Mutating a minibinder against the sigma factor SigH

Our target was SigH from Bacillota, an ECF sigma factor, one of the proteins that direct RNA polymerase to promoters. The site was a set of helices and loops presenting leucines, a histidine and arginines.

Target sequence: MDDIQYTERALGCERRLYRVAIALLRSDADAADAIQEAVFKGWMHREALRDGERFEAWLMRILVNECRNIQRKWKGRPEPLNEQIVSAQGAPDPALQDAIRRLPERLRLPLLLHHLEGYSLREISSILKIPETTAKSRLYQARSALRQALSPEVGR

Starting binder, a helical design of 87 residues: MSPKERREKRRRTLLGQLRMNTSWYKEKKARYDKAKEKLDAMSPDDPGYKSVERKLAKLEEQMAELSEEIAEVNAELAEIEEEDAAD

Backbone model:
């Protein structure tokens, strides 16, 4: 795959990459950095793309790894405060956003990939390198946690 | 747990699910409306026209699935309301 072909395919994914990155990182600057690094690493490793593997899912896997790298760097720093960038897109429910934020990452990633971007269980399995049964179980658990978080309190 | 208490717990769970599904439906609708506006401004011969068409079709499918789930939740809430009225 030459430079032009790679660039065109990577640009075709950019909006999906951004939606996932901003949901994980909640900072436009960090999301941009993660996408830049993922696209660069994808170029460097484009010959590792296996036959039959979709380019988009493969690049999304690289992006998820870059988002995790950035999140590890947060361990000595406060979380980003600029969450209005996330809320400015698609008129999201703040309570739902808070509930998603509180999910453990192992539940949050399958949820975002499925409900935000419409990936199948097979694609989620490939992106996260987990069995399809695990992806299904984590998605169920994530939905259950969100339903409970959004349920009205007893006696309100 | 009494029958009334079980109905109330089920009602709260269903209301949480309704809020969740409605929020995702609204997000998909906003993306759909934006993509529809873009497609309406394009010629069928434009590069990327079919790509936008595929995005619209996928969003429609996701919205239809959410709409069906919302309808199921509302039907179950209506059953609970009937059971409460019968008590």
């Amino acid at each position: 795959m030459d430079d032009i072909q790679y660039t065109e395919r990577a640009l075709g994914c950019e909006r999906r990459l951004y939606r996932v990155a901003i949901a994980l990182l909640r900072s436009d600057a960090d999301a941009a950095d993660a996408i830049q690094e993922a696209v660069f690493k994808g170029w460097m490793h484009r010959e590792a793309l296996r036959d039959g593997e979709r380019f988009e899912a493969w690049l999304m896997r690289i992006l998820v790894n870059e988002c995790r790298n950035i999140q590890r760097k947060w361990k000595g720093r406060p979380e980003p405060l600029n969450e209005q960038i996330v809320s400015a897109q698609g008129a999201p429910d703040p309570a739902l956003q808070d509930a998603i934020r509180r999910l453990p990452e192992r539940l949050r990633l399958p949820l975002l990939l499925h409900h935000l971007e419409g990936y199948s269980l097979r694609e989620i399995s490939s992106i996260l390198k987990i069995p399809e049964t695990t992806a299904k179980s984590r998605l169920y658990q994530a939905r259950s946690a969100l339903r409970q978080a959004l349920s009205p309190e007893v006696g309100r | 747990m009494s029958p009334k208490e079980r109905r109330e717990k089920r009602r709260r769970t269903l209301l949480g699910q309704l809020r969740m599904n409605t929020s995702w439906y609204k997000e998909k609708k906003a993306r759909y409306d934006k993509a529809k506006e873009k497609l309406d401004a394009m010629s069928p011969d434009d590069p990327g026209y079919k790509s936008v068409e595929r995005k619209l079709a996928k969003l429609e499918e996701q919205m239809a699935e959410l709409s069906e789930e919302i309808a199921e939740v509302n039907a179950e809430l209506a059953e609970i309301e009937e059971e409460d009225a019968a008590d």

Every structure was modelled, and every effect on binding was predicted from those models rather than measured. All mutations were in the binder, each step building on the best so far, the working design.

1. We began with p.Trp24Phe, where the first helix rested on the target's Leu111 and His115. What it did, basically, was leave predicted binding as it was. Phenylalanine kept His115 and traded Leu111 for Leu96, so a smaller ring apparently sufficed. The starting design stayed.

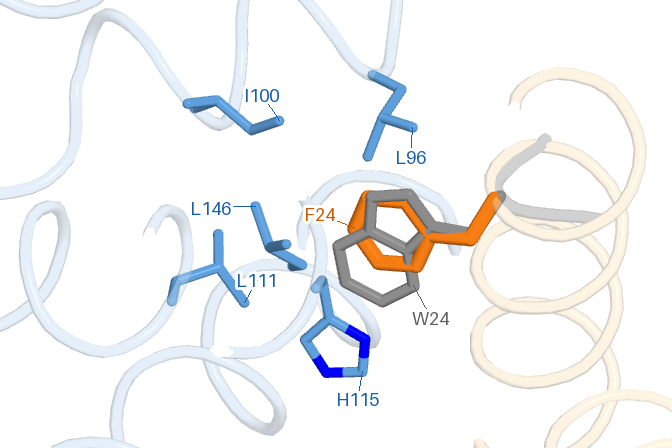
p.Trp24Phe near target Leu96, Leu111 and His115, with old side chains gray, new ones orange and target residues blue. Here and below, any dashes link polar atoms that lie close in one sampled model; some don't hold up in repeat predictions, and the text doesn't count them.

2. Next came p.Ser23Gly+p.Trp24Phe+p.Glu27Asn. Beside Trp24, Ser23 grazed target Asp93 and Leu96, and Glu27 grazed Gly90 and Leu116. Predicted binding went up, and this became the working design. Phe24 lay against target Leu96, Leu111, His115 and Leu116, while Asn27 hydrogen-bonded to the Gly90 backbone and leaned on Leu116. Binder Arg31 gained a salt bridge to target Glu117. Since Phe24 alone was neutral, its smaller neighbours perhaps let the helix settle better.

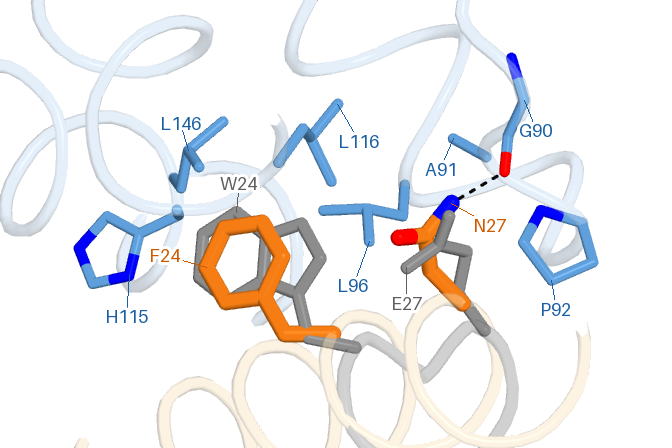
p.Trp24Phe+p.Glu27Asn near target Gly90, Leu96, His115 and Leu116.

3. In p.Arg12Lys+p.Met20Phe+p.Phe24Leu, Phe24 changed along with Arg12, which touched target Ser151, Pro152 and Val154, and Met20, which covered Arg143, Leu146, Arg147 and Leu150. The variant was expected to fall far short of the working design. Lys12 lost Val154, and Phe20 shifted toward Leu96 and Leu111, which Leu24 no longer reached. The rearranged hydrophobic centre may have fitted less well.

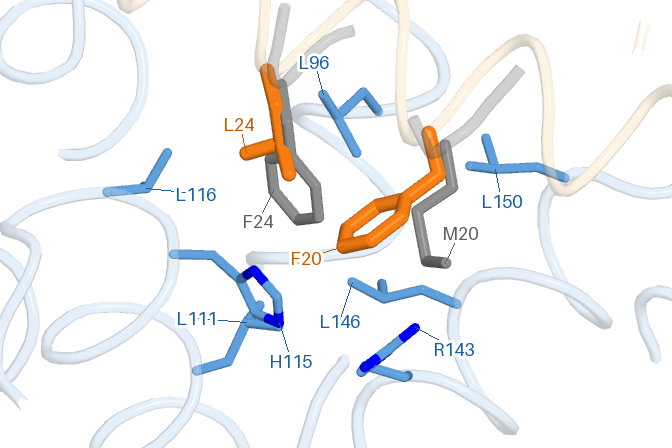
p.Met20Phe+p.Phe24Leu near target Leu96, Leu111, His115 and Leu146.

4. Before p.Gly16Ala+p.Asn27Asp+p.Lys58Tyr, Gly16 skimmed target Arg147, Leu150 and Ser151, Asn27 bonded to the Gly90 backbone, and Lys58 brushed Gly118. Modelled binding afterward was sharply reduced, with no reliable placement of the binder. Aspartate cannot donate asparagine's hydrogen bond, and alanine might have crowded a close approach, but neither was tested alone.

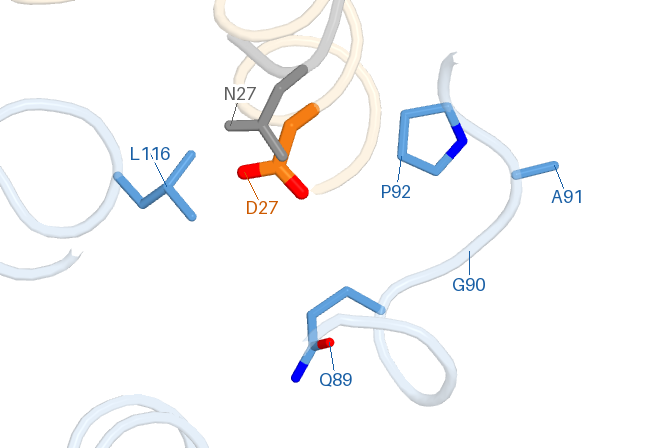
p.Asn27Asp near target Gln89, Gly90 and Leu116.

5. With p.Arg6Lys, we changed a first-helix residue that had no lasting target contact. Predicted affinity was maintained. Lysine kept the charge and also stayed clear of the target. We did not retain it.

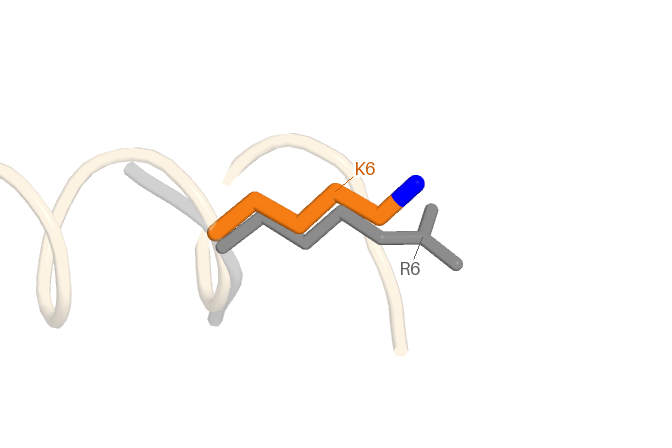
p.Arg6Lys, with no target residue near enough to draw.

6. Then came p.Asn21Leu+p.Arg31Gln+p.Gln62Trp. Asn21 grazed target Arg143, and Gln62, in the second helix, grazed Gly118. Arg31 bonded to target Glu117 and the Leu116 backbone, close to the like-charged target Arg19. Basically, the mutations pushed predicted binding nowhere, and were dropped. Gln31 kept the backbone bond but shed both salt bridge and repulsion. Trp62 met target His114, His115 and Gly118, while Phe24 lost Leu111 and Leu116. Gains and losses may have cancelled.

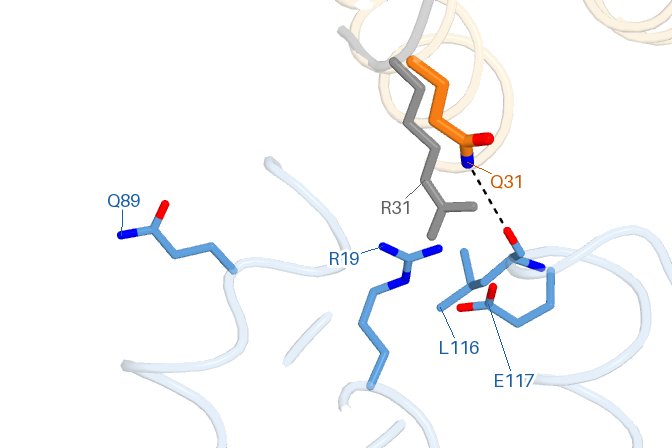
p.Arg31Gln near target Arg19, Leu116 and Glu117.

7. In p.Met20Gly+p.Lys28Gln+p.Arg31Lys, Arg31 changed alongside Met20, on the target's Leu146 patch, and Lys28, which hydrogen-bonded to the His115 backbone. What this did was greatly reduce predicted binding. Lys31 preserved arginine's bonds, but Gly20 gave up methionine's packing and Gln28 lost its hydrogen bond. Those two losses seemed the likelier causes.

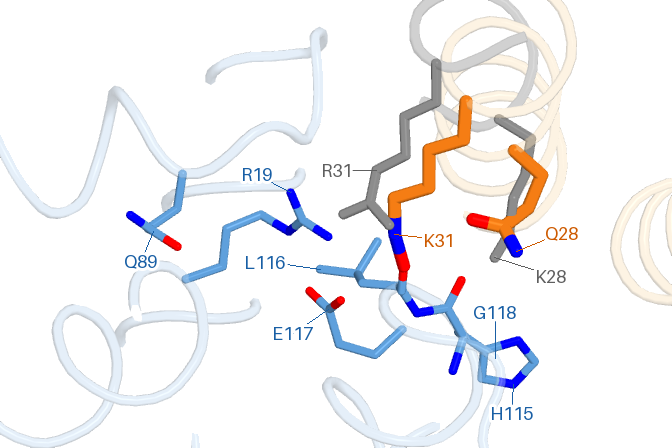
p.Arg31Lys+p.Lys28Gln near target Arg19, His115, Leu116 and Glu117.

8. The mutation p.Thr13Asp replaced a threonine that just reached target Ser151. Computed binding went up, giving a new working design. Aspartate only brushed Ser151 and Arg147. A negative charge near that arginine plausibly helped, although no salt bridge appeared.

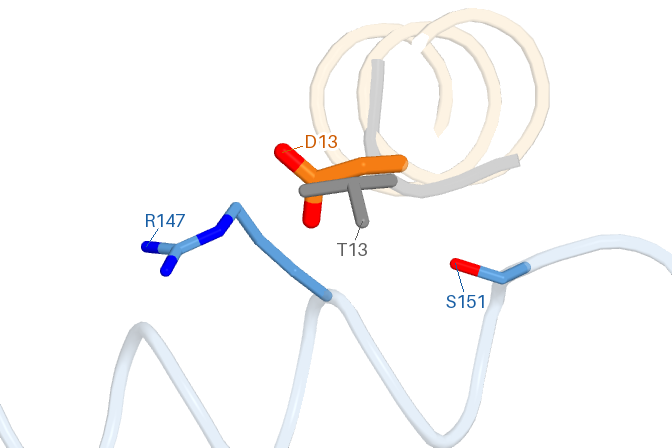
p.Thr13Asp near target Arg147 and Ser151.

9. Before p.Met20Ile+p.Arg31Lys+p.Lys34Leu, Met20 and Arg31 held their usual partners, and Lys34 sat near the like-charged target Arg15. The variant was expected to bind far less well than the working design. Ile20 lost target Arg143 and Leu150, Lys31 missed Glu117, and binder Lys28 lost a bond to the Leu116 backbone. Removing the repulsion at 34 apparently could not compensate, and branched isoleucine may have lacked methionine's reach.

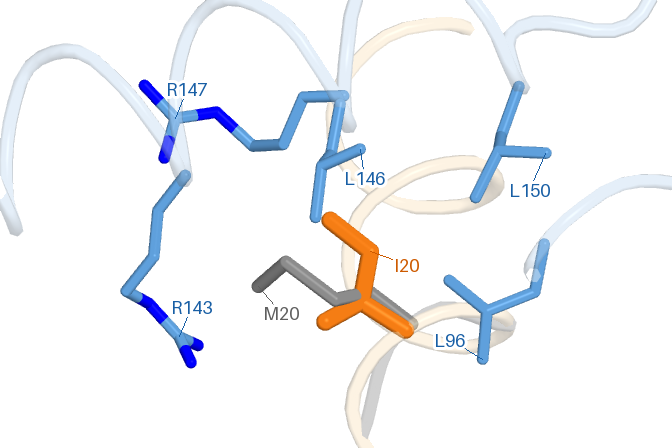
p.Met20Ile near target Arg143, Leu146, Arg147 and Leu150.

10. We returned to p.Arg6Lys, with Arg6 still off the interface. Predicted binding afterward was unchanged. Lys6 again found no partner, and the working design stood.

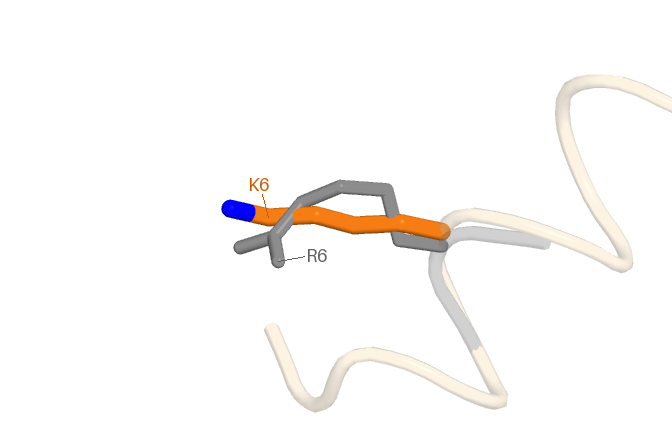
p.Arg6Lys, with no target residue within drawing range.

11. With p.Gly48Lys, we changed a binder loop residue lacking any stable target contact. Modelled affinity was maintained. The lysine engaged nothing either, so extra positive charge here seemed immaterial, and we left it out.

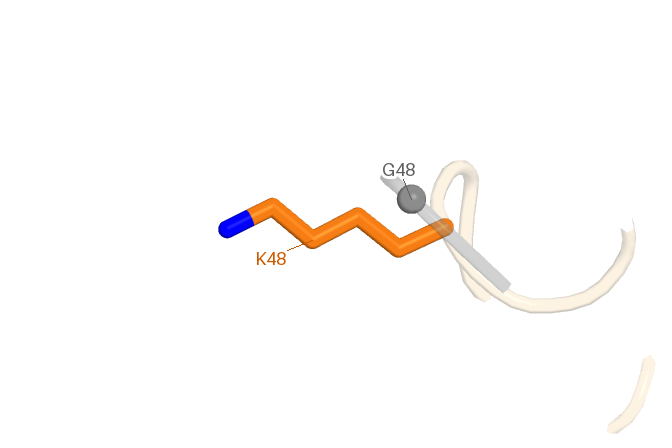
p.Gly48Lys, with no target residue close enough to show.

12. In p.Arg6Lys+p.Asn21Val+p.Pro47Lys, none of the original residues had a persistent target contact. Basically, the trio pushed predicted binding upward, and became the working design. Lys47, in the loop, formed a salt bridge with target Glu8. Lys6 and Val21 stayed off the target, and binder Met20 lost Leu150. The bridge was a plausible explanation, though its effect was not isolated.

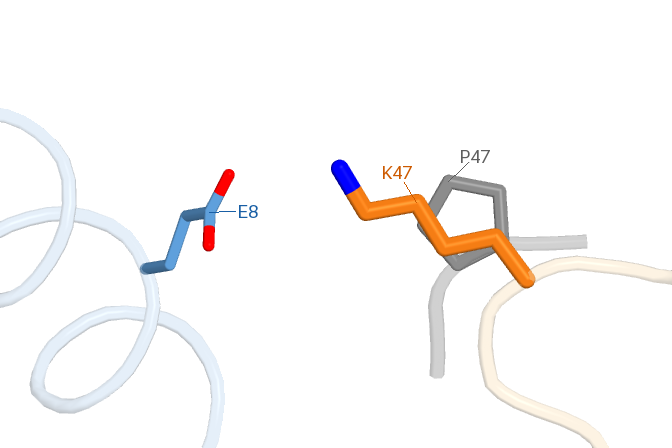
p.Pro47Lys near target Glu8.

13. Next was p.Arg12Lys+p.Phe24Gln+p.Asn27Tyr. Arg12 lay along the target's Pro152 loop, Phe24 covered Leu96, Leu111 and His115, and Asn27 now bonded to the Gln89 backbone. What this did was cut predicted binding severely, leaving no trustworthy arrangement. A polar amide among leucines and a bulky ring in asparagine's place were both suspects.

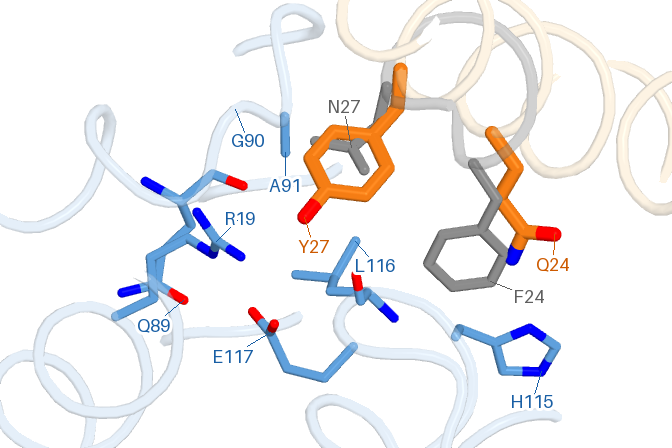
p.Asn27Tyr+p.Phe24Gln, overlaid on the earlier design's pose, near target Gln89, His115 and Leu116.

14. Before p.Gly16Leu+p.Arg19Lys+p.Met20Tyr, Gly16 skimmed the target around Leu150, binder Arg19 paired with target Asp93 and rested on Leu150, and Met20 touched Arg143 and Leu146. Predicted binding went far down, and the model could not settle on a complex. Larger side chains at 16 and 20 may have held the helix away.

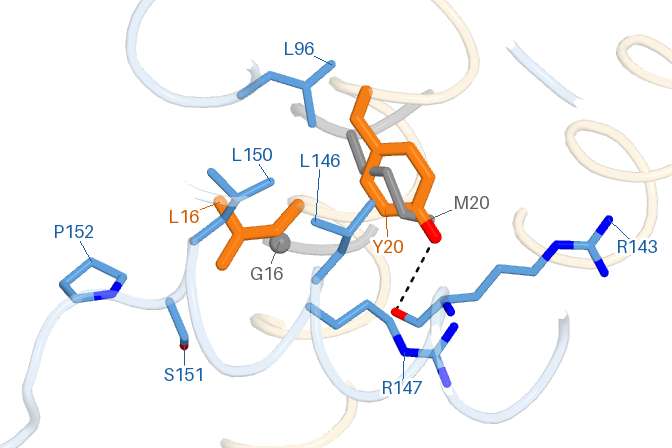
p.Met20Tyr+p.Gly16Leu near target Arg143, Leu146, Arg147 and Leu150.

15. In p.Gly23Leu+p.Phe24Leu+p.Glu69Asp, Gly23 had brushed target Pro92 and Leu96, Phe24 had covered the Leu111 patch, and second-helix Glu69 had paired with Arg143. The variant was expected to fall far below the working design, and no dependable binding mode emerged. Crowding at 23, the missing ring or the shorter acid could each have contributed.

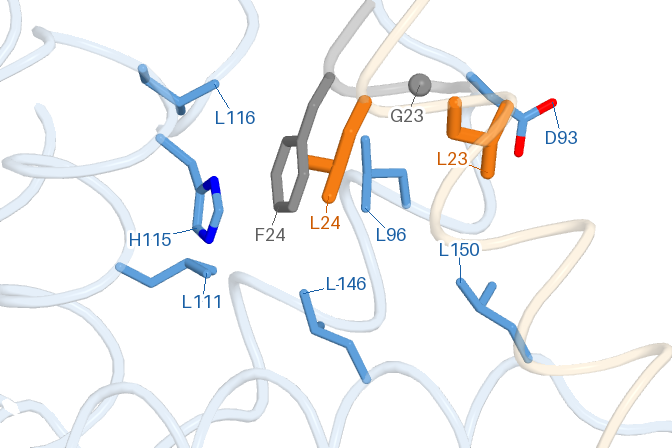
p.Phe24Leu+p.Gly23Leu near target Leu96, Leu111 and His115.

16. With p.Gly16Trp+p.Met20Gln+p.Lys58Thr, we revisited Gly16 beside target Leu150, Met20 on Leu146, and Lys58 at the edge of Gly118. Computed binding afterward was greatly reduced, and the binder's position was uncertain. Tryptophan probably lacked room, and polar glutamine may have suited the leucine poorly.

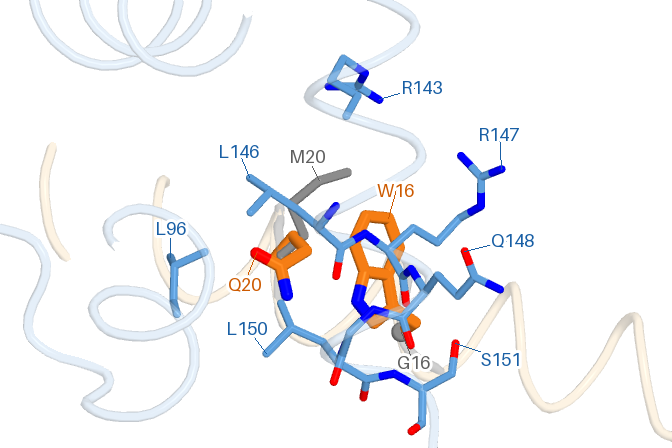
p.Gly16Trp+p.Met20Gln, overlaid on the earlier design's pose, near target Leu146, Arg147 and Leu150.

17. Before p.Leu15Val+p.Arg31Lys+p.Glu69Ala, Leu15 rested on target Pro152, while Arg31 and Glu69 formed salt bridges with Glu117 and Arg143. Predicted affinity worsened greatly, without a credible docked structure. Alanine could not keep its bridge, and the other two shorter side chains may have loosened their contacts.

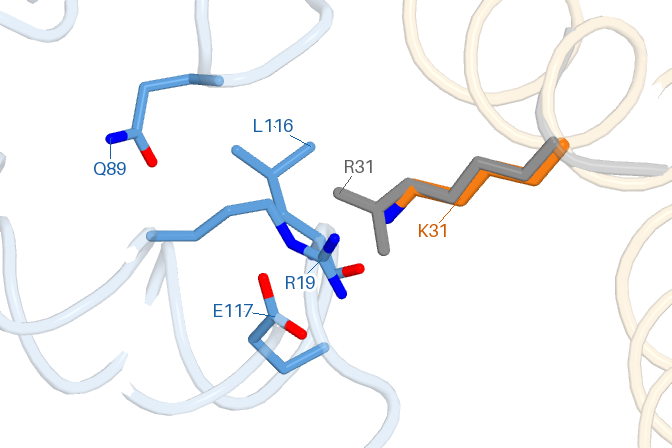
p.Arg31Lys, overlaid on the earlier design's pose, near target Arg19, Leu116 and Glu117.

The best design was that of step 12, carrying p.Arg6Lys+p.Thr13Asp+p.Asn21Val+p.Ser23Gly+p.Trp24Phe+p.Glu27Asn+p.Pro47Lys. Its interface was confidently modelled, and it was predicted to bind far better than the start.

Final binder: MSPKEKREKRRRDLLGQLRMVTGFYKNKKARYDKAKEKLDAMSPDDKGYKSVERKLAKLEEQMAELSEEIAEVNAELAEIEEEDAAD

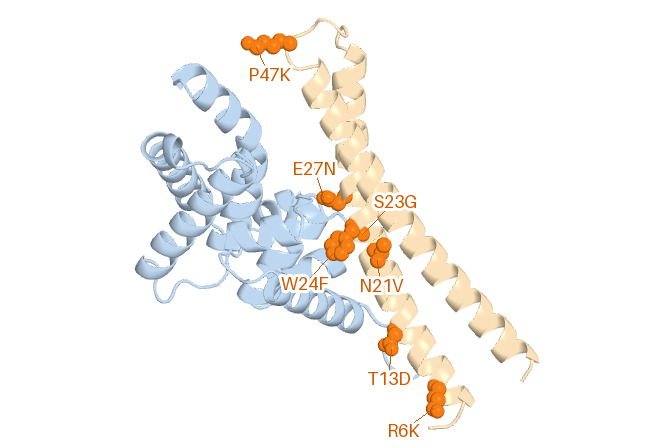
The final complex, with the target pale blue, the binder pale orange and side chains differing from the start as orange spheres.

So what did this target want? The predictions favored a first helix with an aromatic ring at 24 against target Leu96, Leu111 and His115, flexible methionine at 20 against Arg143 and Leu146, and glycines at 16 and 23. Binder Arg12 and Leu15 covered the target's Pro152 loop, while Asn27, Lys28 and Arg31 supplied hydrogen bonds to target backbone.

Around that centre, they favored complementary charges: binder Asp13 near target Arg147, and binder Arg19, Arg31, Lys47 and Glu69 opposite target Asp93, Glu117, Glu8 and Arg143, respectively, although the bridge at 31 could be traded away in one combination.

They disfavored variants that enlarged either glycine, replaced Met20 or Asn27, removed the ring at 24 or shortened Glu69. Those mutations always came in groups, so each warning remained an inference.